# Editing a minibinder against a bacterial DNA repair protein

The target is a bacterial DNA repair protein, or possibly one domain of it. Its binding site has an exposed strand that a binder can pair with, a helix bearing aromatic side chains on one side, and a sheet surface leading to an acidic loop on the other.

Target sequence: MNSLKYKGYIARIDFDPEDEIFVGRVVGIKDIIGFHGESAKELRQAFEEAVDHYLASCKELNIKPQKSFSGKFVIRLSPEIHEKVALAAAETHKSLNSWIEDVLRTHVKVT

The starting minibinder, 75 residues long: MEESEGLVTIVMKKSKDETKEEAFEKIWEALKKIKRENPDLKFNLISPDGGDLFLLRVKYRNFENLKKILEEKLQ

This is the structural model for those sequences.
Amino acid sequence: MNSLKYKGYIARIDFDPEDEIFVGRVVGIKDIIGFHGESAKELRQAFEEAVDHYLASCKELNIKPQKSFSGKFVIRLSPEIHEKVALAAAETHKSLNSWIEDVLRTHVKVT
Amino acid sequence: MEESEGLVTIVMKKSKDETKEEAFEKIWEALKKIKRENPDLKFNLISPDGGDLFLLRVKYRNFENLKKILEEKLQ
């Protein structure tokens, strides 16, 4: 996974084939923070500058900056899957949230 | 003396007929076109919560009229 972290923000990096540059976007917030670069070093510098620009701009505009990941989101499940997950959580003596997080942890890279 | 590095901030508002993502993509594509003709151009584009506002920050070398070009192309 191609990502960068700075001041609690995480960016996804993609390659733009038309212009042959790398483009970055912060993920996990509704506000937009976009940047670009042609090397790994340039991308990291551009990311940090974009986050600092965002934070400075929020302060100047008197807006509370968004944080990338709160740990809260909403999922929609079929009733069948919802029941099966609830039963599995109860069977293992876990809350629904705890059970789901444990399963998700086995499927993502956590460092 | 030649300016070795400078920062310009350009303020833009999205059209009321478009989403933030649509406005971002439109502005980003225009910036890429300008960068093709001005390879030294480095930029970031942000849109803080609560408005139609986009803030473009440009790092440049030796392009005194670049801010004017960006404002004309990104209106």

All structures and binding effects described here are computational predictions, not measurements.

The binder's second strand lies along the target's exposed strand, with binder Leu45 and Ser47 making backbone hydrogen bonds to target Gly34 and Ile32. The binder's first helix rests Phe24 and Trp28 on the target's sheet, while its third strand sits beside the target's helix.

Each mutant is built on and compared with the template, meaning the best design so far. Edits always refer to binder residues.

## 1. Glu21→Ser/Ile46→Thr/Arg57→Asp

Once Glu21→Ser/Ile46→Thr/Arg57→Asp is introduced, the binder is predicted to become far weaker. In the template, Glu21 on the first helix forms a salt bridge with target Arg25. Ile46 on the second strand nestles against target Ile33, His53 and Tyr54, and Arg57 on the third leans on that same histidine.

The mutant cannot be placed reliably on the target. Lost charge pairing and reduced nonpolar contact are both plausible causes, but the edits cannot be separated.

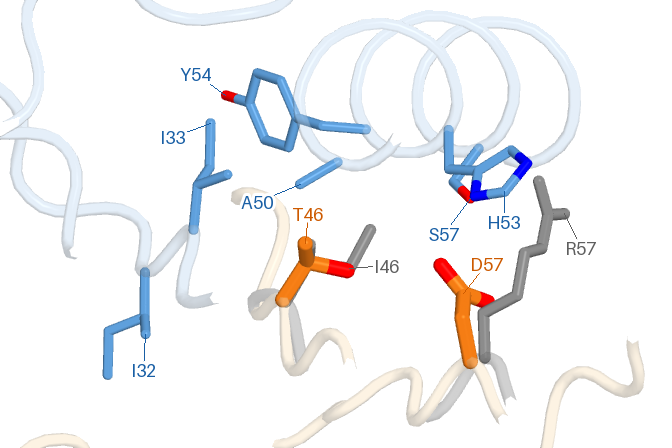
Ile46→Thr and Arg57→Asp near target Ile33, His53 and Tyr54, with old side chains in gray, new ones in orange and target residues in blue. Here and below, any dashes link polar atoms that lie close in one sampled model; the text follows the consensus of the predictions, so the two can differ.

## 2. Glu21→Gln/Ile46→Tyr

Carrying Glu21→Gln/Ile46→Tyr, the binder is expected to bind far worse than the template, and no dependable bound structure emerges. Glutamine removes the charge that pairs with target Arg25, while tyrosine puts a large ring where isoleucine fits between the target's strand and helix. Crowding is a reasonable guess, though either edit could contribute.

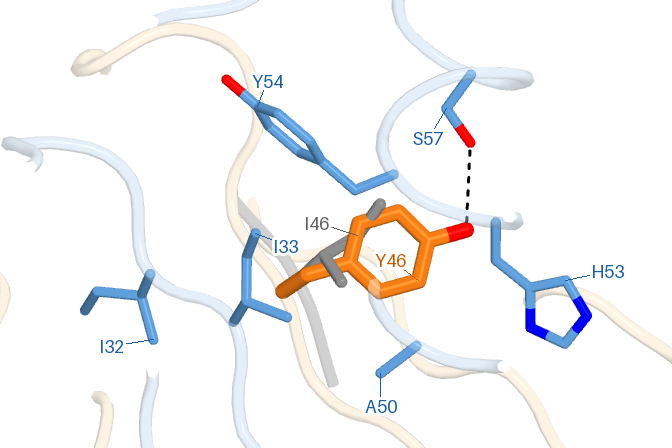
Ile46→Tyr beside target Ile33, His53 and Tyr54.

## 3. Asn44→Leu

The Asn44→Leu mutant looks, in the prediction, like a much worse binder than the template. Asn44, on the binder's second strand, sits against target Phe35 and Ala50 and hydrogen bonds to target His53. Leucine is similar in size, but its side chain cannot make that bond. The mutant has no convincing binding mode, which suggests that asparagine's polar tip or its shape matters here.

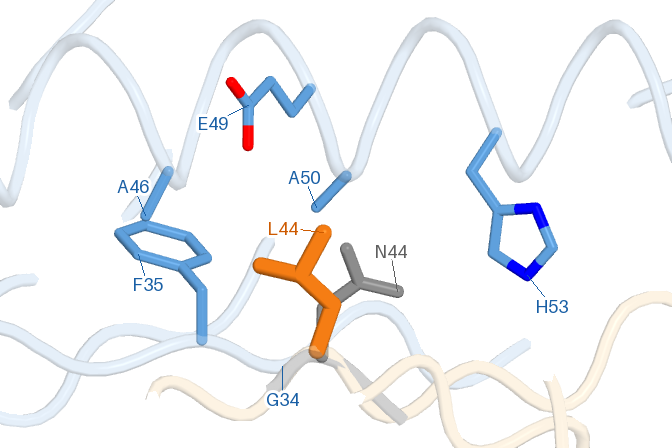
Asn44→Leu among target Phe35, Ala50 and His53.

## 4. Lys32→Arg/Leu56→Phe

In the modelled complex, the Lys32→Arg/Leu56→Phe mutant binds less favorably than the template. On the first helix, arginine keeps lysine's salt bridges to target Asp16 and Asp19 and adds contact with target Ile21. Position 56, on the third strand, only grazes target His53 before and after.

Some contacts appear elsewhere, but binder Phe24 loses touch with target Gly34, and binder Trp28 with target His36. The larger side chains may shift how the helix sits, though neither can be singled out.

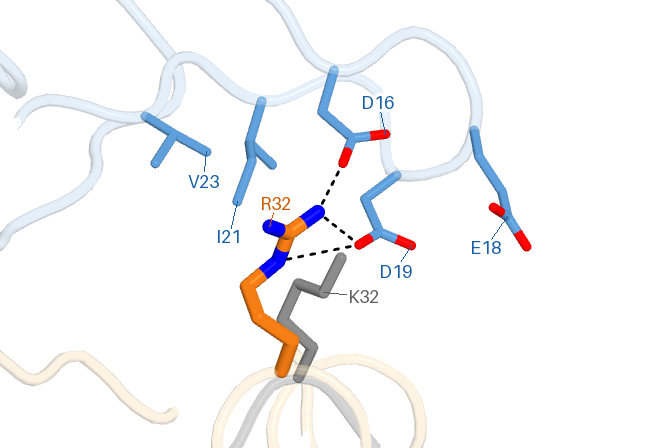
Lys32→Arg next to target Asp16, Asp19 and Ile21.

## 5. Leu45→Lys/Lys59→Ile

Relative to the template, Leu45→Lys/Lys59→Ile makes for a far poorer predicted binder, with no trustworthy placement on the target. Binder Leu45 pairs through its backbone with target Gly34, and binder Lys59, on the third strand, forms a salt bridge with target Glu49. Lysine at 45 could make the same backbone bond, but burying a charge where the strands meet may be costly. The salt bridge is removed too, so the cause remains open.

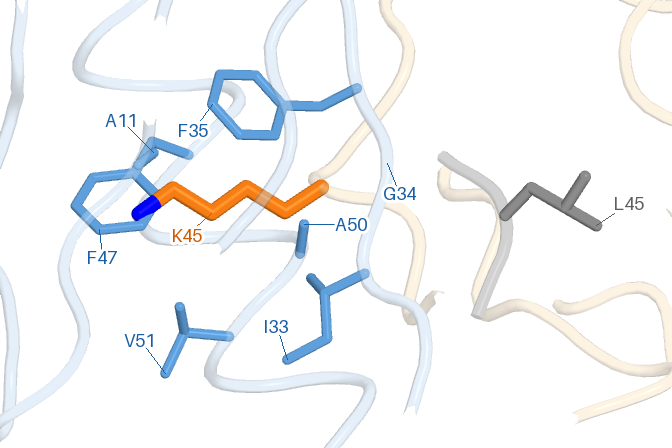
Leu45→Lys, laid onto the template's pose, near target Ile33, Gly34 and Phe35.

## 6. Lys59→Leu

With Lys59→Leu introduced, predicted binding becomes neither tighter nor weaker. The salt bridge to target Glu49 disappears, and leucine finds no lasting contact in its place. That charge pair seems dispensable, which points toward Leu45→Lys as the main problem in mutant 5. The template keeps its lysine.

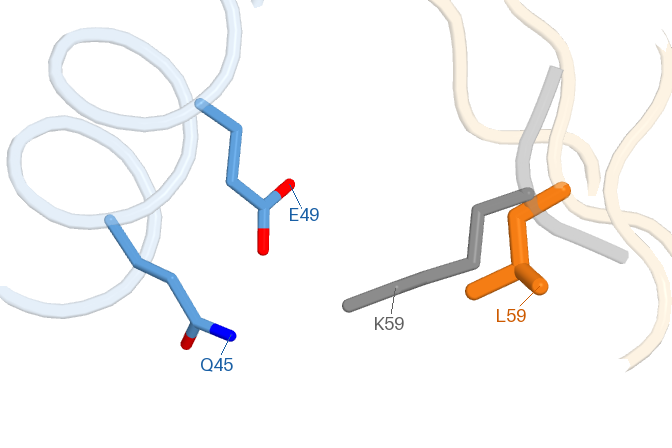
Lys59→Leu opposite target Gln45 and Glu49.

## 7. Arg57→Leu

Carrying Arg57→Leu, the binder is predicted to bind much like the template. Leucine rests against target His53 as arginine does, so that contact apparently needs no positive charge. Binder Lys20 gains contacts with target Lys30 and Ile32, and binder Gly50 with target Asp31, but they bring no clear advantage. The edit is not kept.

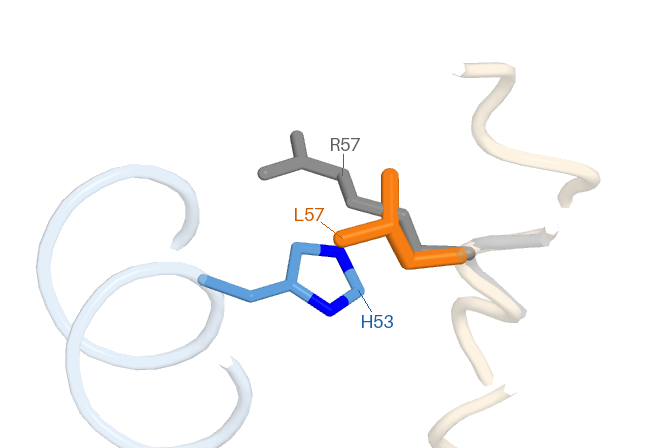
Arg57→Leu beside target His53.

## 8. Glu21→Asp

The Glu21→Asp mutant looks like neither a better nor a worse binder in the prediction. Aspartate is shorter by one carbon, yet it still forms the salt bridge with target Arg25. Either acid seems to serve at this helix position, and the template stays as it is.

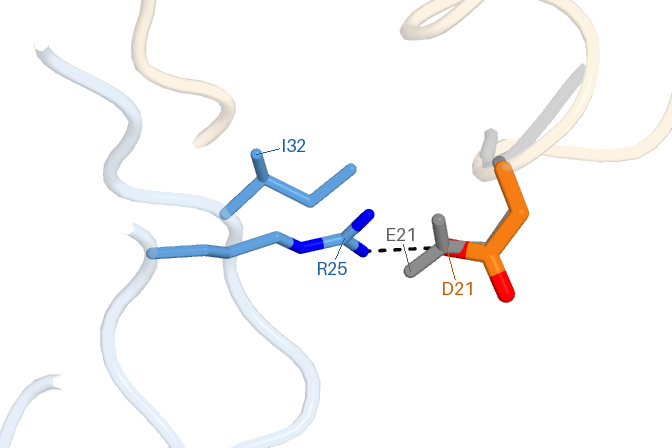
Glu21→Asp near target Arg25 and Ile32.

## 9. Leu45→Ile/Leu53→Val/Arg57→Thr

In the computed complex, Leu45→Ile/Leu53→Val/Arg57→Thr binds less favorably than the template. Isoleucine keeps the backbone bond to target Gly34 and also presses against it. On the third strand, valine gives up a faint contact with target Leu61, and threonine hydrogen bonds to target His53 where arginine lay against it.

Meanwhile, binder Phe24 loses target Gly34, and binder Glu29 approaches target Asp16 and Asp19. Repulsion among these acids may outweigh the new contacts, but it cannot be traced to one edit.

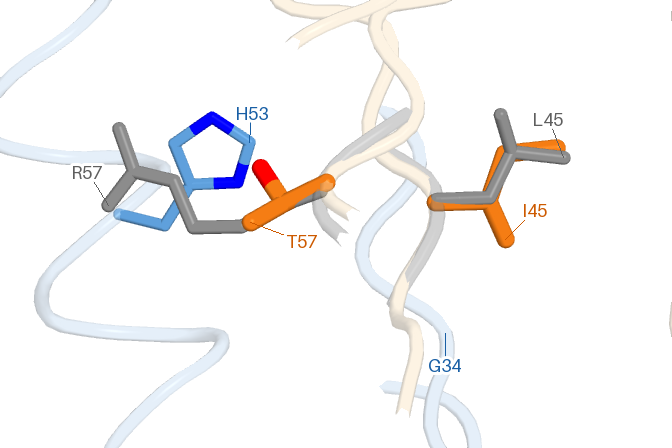
Leu45→Ile and Arg57→Thr with target Gly34 and His53.

## 10. Pro48→Lys

Relative to the template, Pro48→Lys yields a poorer predicted binder. The proline, on the second strand, only brushes target Asp31, Tyr54, Cys58, Leu61 and Ile63. Lysine forms a salt bridge with target Asp31 and touches target Cys58, while binder Phe24 again loses target Gly34.

The added contacts do not explain the decline. Perhaps a flexible, charged side chain is a poor match for this largely nonpolar patch.

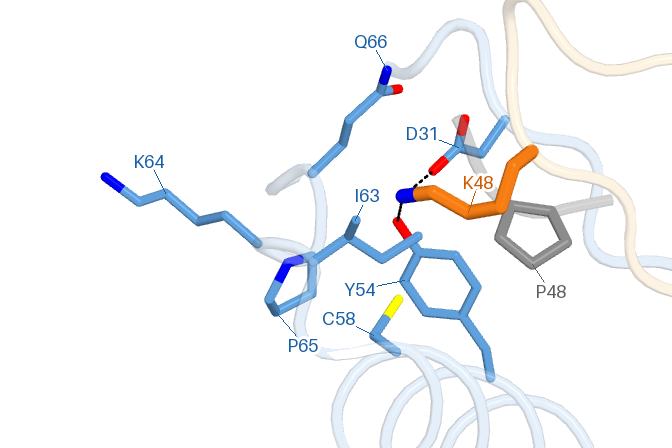
Pro48→Lys among target Asp31, Tyr54, Cys58 and Ile63.

## 11. Ile46→Gln

Once Ile46→Gln is introduced, the binder is expected to become weaker. Glutamine still reaches target Ile33 and Tyr54 and adds a hydrogen bond to the backbone of target Ala50, but it loses the packing against target His53. The new bond probably does not repay the cost of putting a polar amide where a branched hydrocarbon fits.

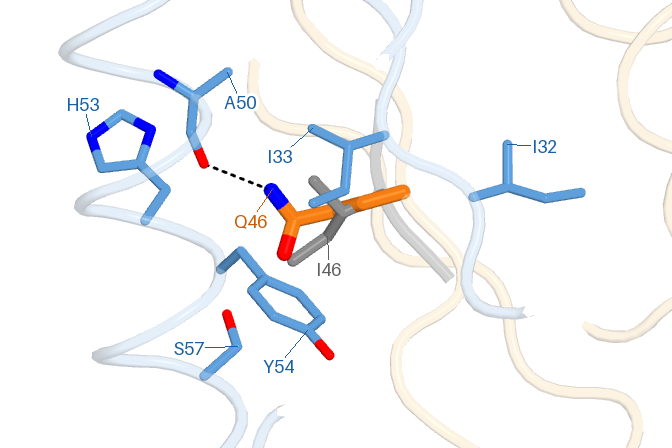
Ile46→Gln with target Ile33, Ala50, His53 and Tyr54.

## 12. Thr9→Phe/Leu45→Ser/Ser47→His

Carrying Thr9→Phe/Leu45→Ser/Ser47→His, the binder is predicted to bind far worse than the template, and its position on the target becomes uncertain. Thr9, on the binder's first strand, only skims target His53. The other edited residues pair with target Gly34 and Ile32.

Serine at 45 removes nonpolar bulk from the strand junction, while the new rings at 9 and 47 need extra room. Any of these changes could unsettle the pairing.

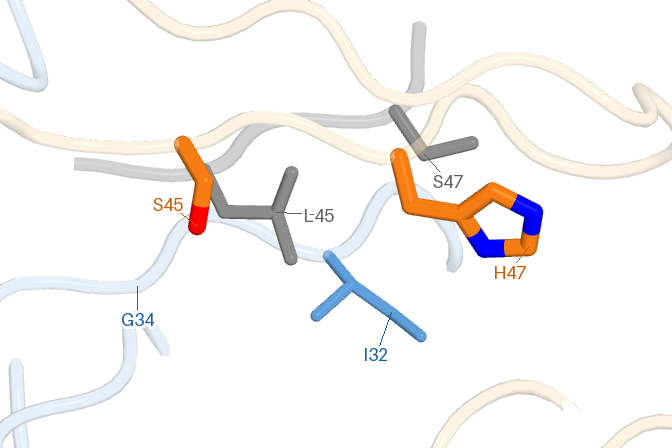
Leu45→Ser and Ser47→His alongside target Ile32 and Gly34.

## 13. Phe43→Asn

The Phe43→Asn mutant looks like a much worse binder in the prediction, with no reliable bound arrangement. Phe43, on the binder's second strand, lies against target His36 and hydrogen bonds to it through the backbone. Asparagine has the same backbone groups, so the missing ring is the likelier cause. It may both cover the histidine and help hold the binder's strand in shape.

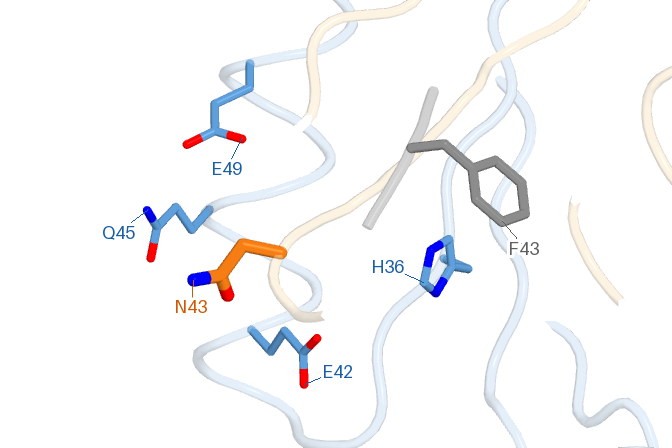
Phe43→Asn, laid onto the template's pose, near target His36 and Glu42.

## 14. Lys20→Ala/Ile46→Thr/Ser47→Val

Modelled with the target, Lys20→Ala/Ile46→Thr/Ser47→Val binds less favorably than the template. Alanine on the first helix gives up the salt bridge to target Asp31. Threonine keeps contact with target Ile33 and Tyr54 but not His53. Valine preserves the backbone bond to target Ile32, although the close packing there is lost, as is that of binder Phe54.

Gains elsewhere, including a salt bridge from binder Glu25 to target Arg25, apparently do not offset these combined losses.

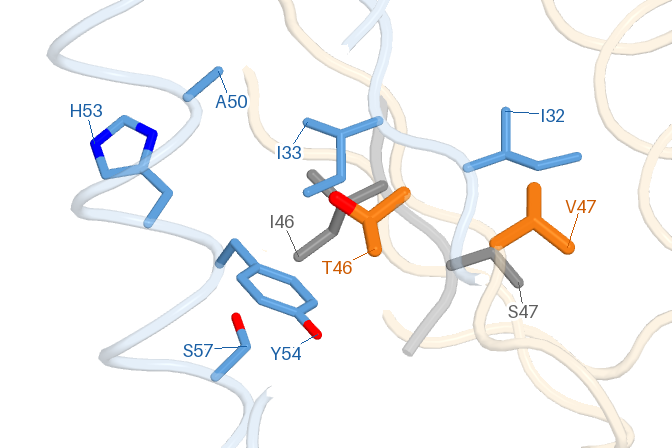
Ile46→Thr and Ser47→Val near target Ile32, Ile33, His53 and Tyr54.

## 15. Ile46→Ser

Relative to the template, Ile46→Ser makes the design a far poorer predicted binder, without a credible bound structure. Small, polar serine probably leaves the space between target Ile33, His53 and Tyr54 unfilled. Together with the milder loss for glutamine, this suggests that binder position 46 needs both enough volume and a nonpolar surface.

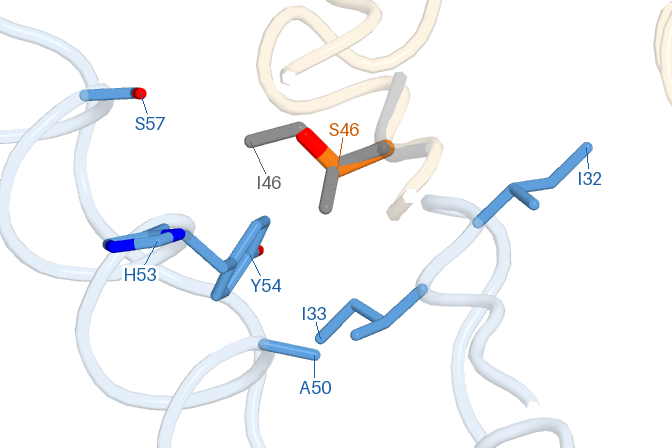
Ile46→Ser facing target Ile33, His53 and Tyr54.

## 16. Met1→Gly/Pro48→His/Asn65→Gly

Once Met1→Gly/Pro48→His/Asn65→Gly is introduced, the binder is predicted to become tighter. Where proline makes only glancing contact, histidine hydrogen bonds to target Asp31 and Ser57 and settles against target Tyr54 and Ile63. Binder loop positions 1 and 65 have no persistent target contact before or after.

Target Arg25 also trades binder Glu21 for Glu25 as its salt bridge partner and meets binder Trp28, while binder Phe24 and Phe54 lose some packing. A ring with polar atoms may suit the patch at 48 better than proline or lysine, although the glycines could contribute as well. All three edits enter the template.

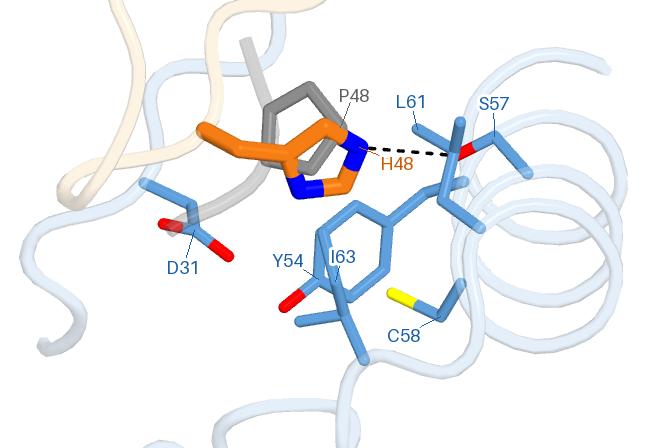
Pro48→His among target Asp31, Tyr54, Ser57 and Ile63.

## 17. Ile27→Val

Carrying Ile27→Val, the binder is expected to bind better than the updated template. Neither side chain at this first-helix position makes lasting contact with the target. The differences appear on the third strand: binder Arg57 leaves target His53 for a hydrogen bond with target Ser57 and a salt bridge with target Glu60, and binder Lys59 moves from target Glu49 to His53.

Removing a methyl group may let the binder's helix and sheet settle differently, though the contacts do not establish how. Val27 is carried forward.

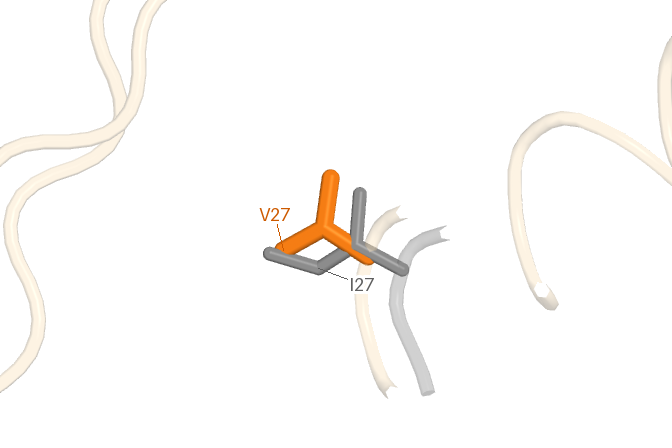
Ile27→Val in the binder, with no target residue close enough to be drawn.

## 18. Ser47→Gln/Gly50→Ile

The Ser47→Gln/Gly50→Ile mutant looks like a better binder than the template in the prediction. Glutamine keeps serine's backbone bond and packing with target Ile32. Farther along the second strand, isoleucine lightly touches target Leu61, where glycine has no regular contact.

These small differences do not fully explain the gain. Both new residues tend to suit strands better than those they replace, so a steadier strand is one possibility. The edits are kept together, and their separate effects are unknown.

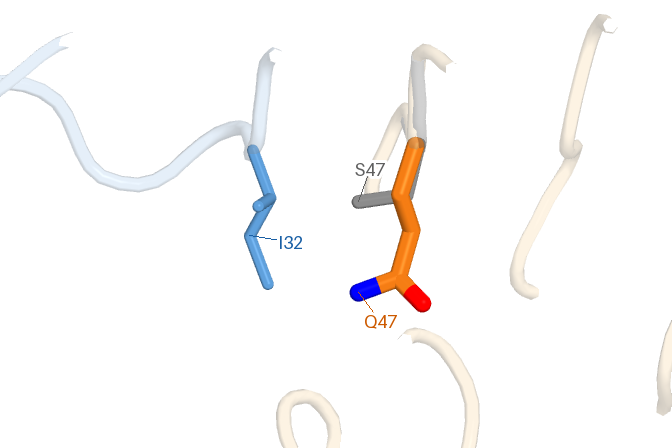
Ser47→Gln beside target Ile32.

## The resulting design

Mutant 18 is the best design overall and is predicted to bind far better than the starting one, with a confidently modelled interface. It carries Met1→Gly/Ile27→Val/Ser47→Gln/Pro48→His/Gly50→Ile/Asn65→Gly.

Final sequence: GEESEGLVTIVMKKSKDETKEEAFEKVWEALKKIKRENPDLKFNLIQHDIGDLFLLRVKYRNFEGLKKILEEKLQ

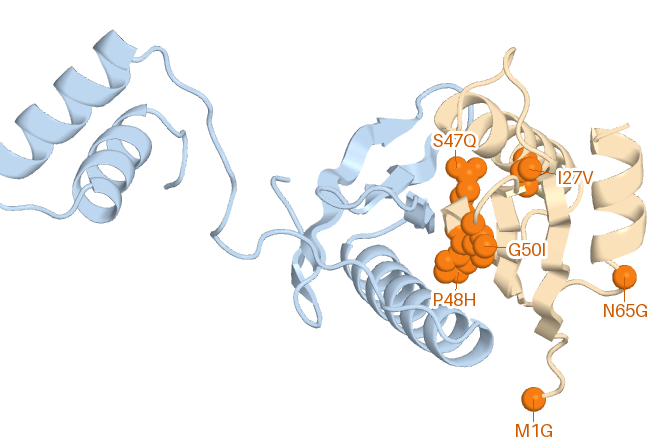
The whole final complex, with the target in pale blue, the binder in pale orange and side chains that differ from the start as orange spheres.

## What this target wants from a binder

The predictions favor a binder whose second strand pairs with target Ile32 and Gly34 and carries well-matched side chains. The clearest preferences are an aromatic ring at binder position 43 against target His36, a compact polar amide at 44 for target His53, and a branched nonpolar residue at 46 against target His53 and Tyr54. Leucine appears preferable at 45, though it is only ever replaced alongside other edits.

Toward the end of the target's helix, the favored design sets binder His48 against target Tyr54, Ser57, Leu61 and Ile63, and pairs binder Arg57 with target Glu60. His48, Gln47 and Ile50 are supported only as parts of combined edits, whereas Val27 improves predicted binding as a single edit, apparently indirectly.

On the binder's helix, Phe24 and Trp28 cover the target's sheet, and Lys32 and Arg36 face the acidic patch around target Asp19. Of these, only Lys32 is ever edited, so their value is inferred from contacts. Binder positions 21, 57 and 59 each tolerate a substitution in the starting design.

The predictions argue against small or polar residues at binder position 46, losing the ring at 43, leucine at 44, and lysine at 48 or probably 45. They also warn against trading a snug fit for an extra hydrogen bond or salt bridge.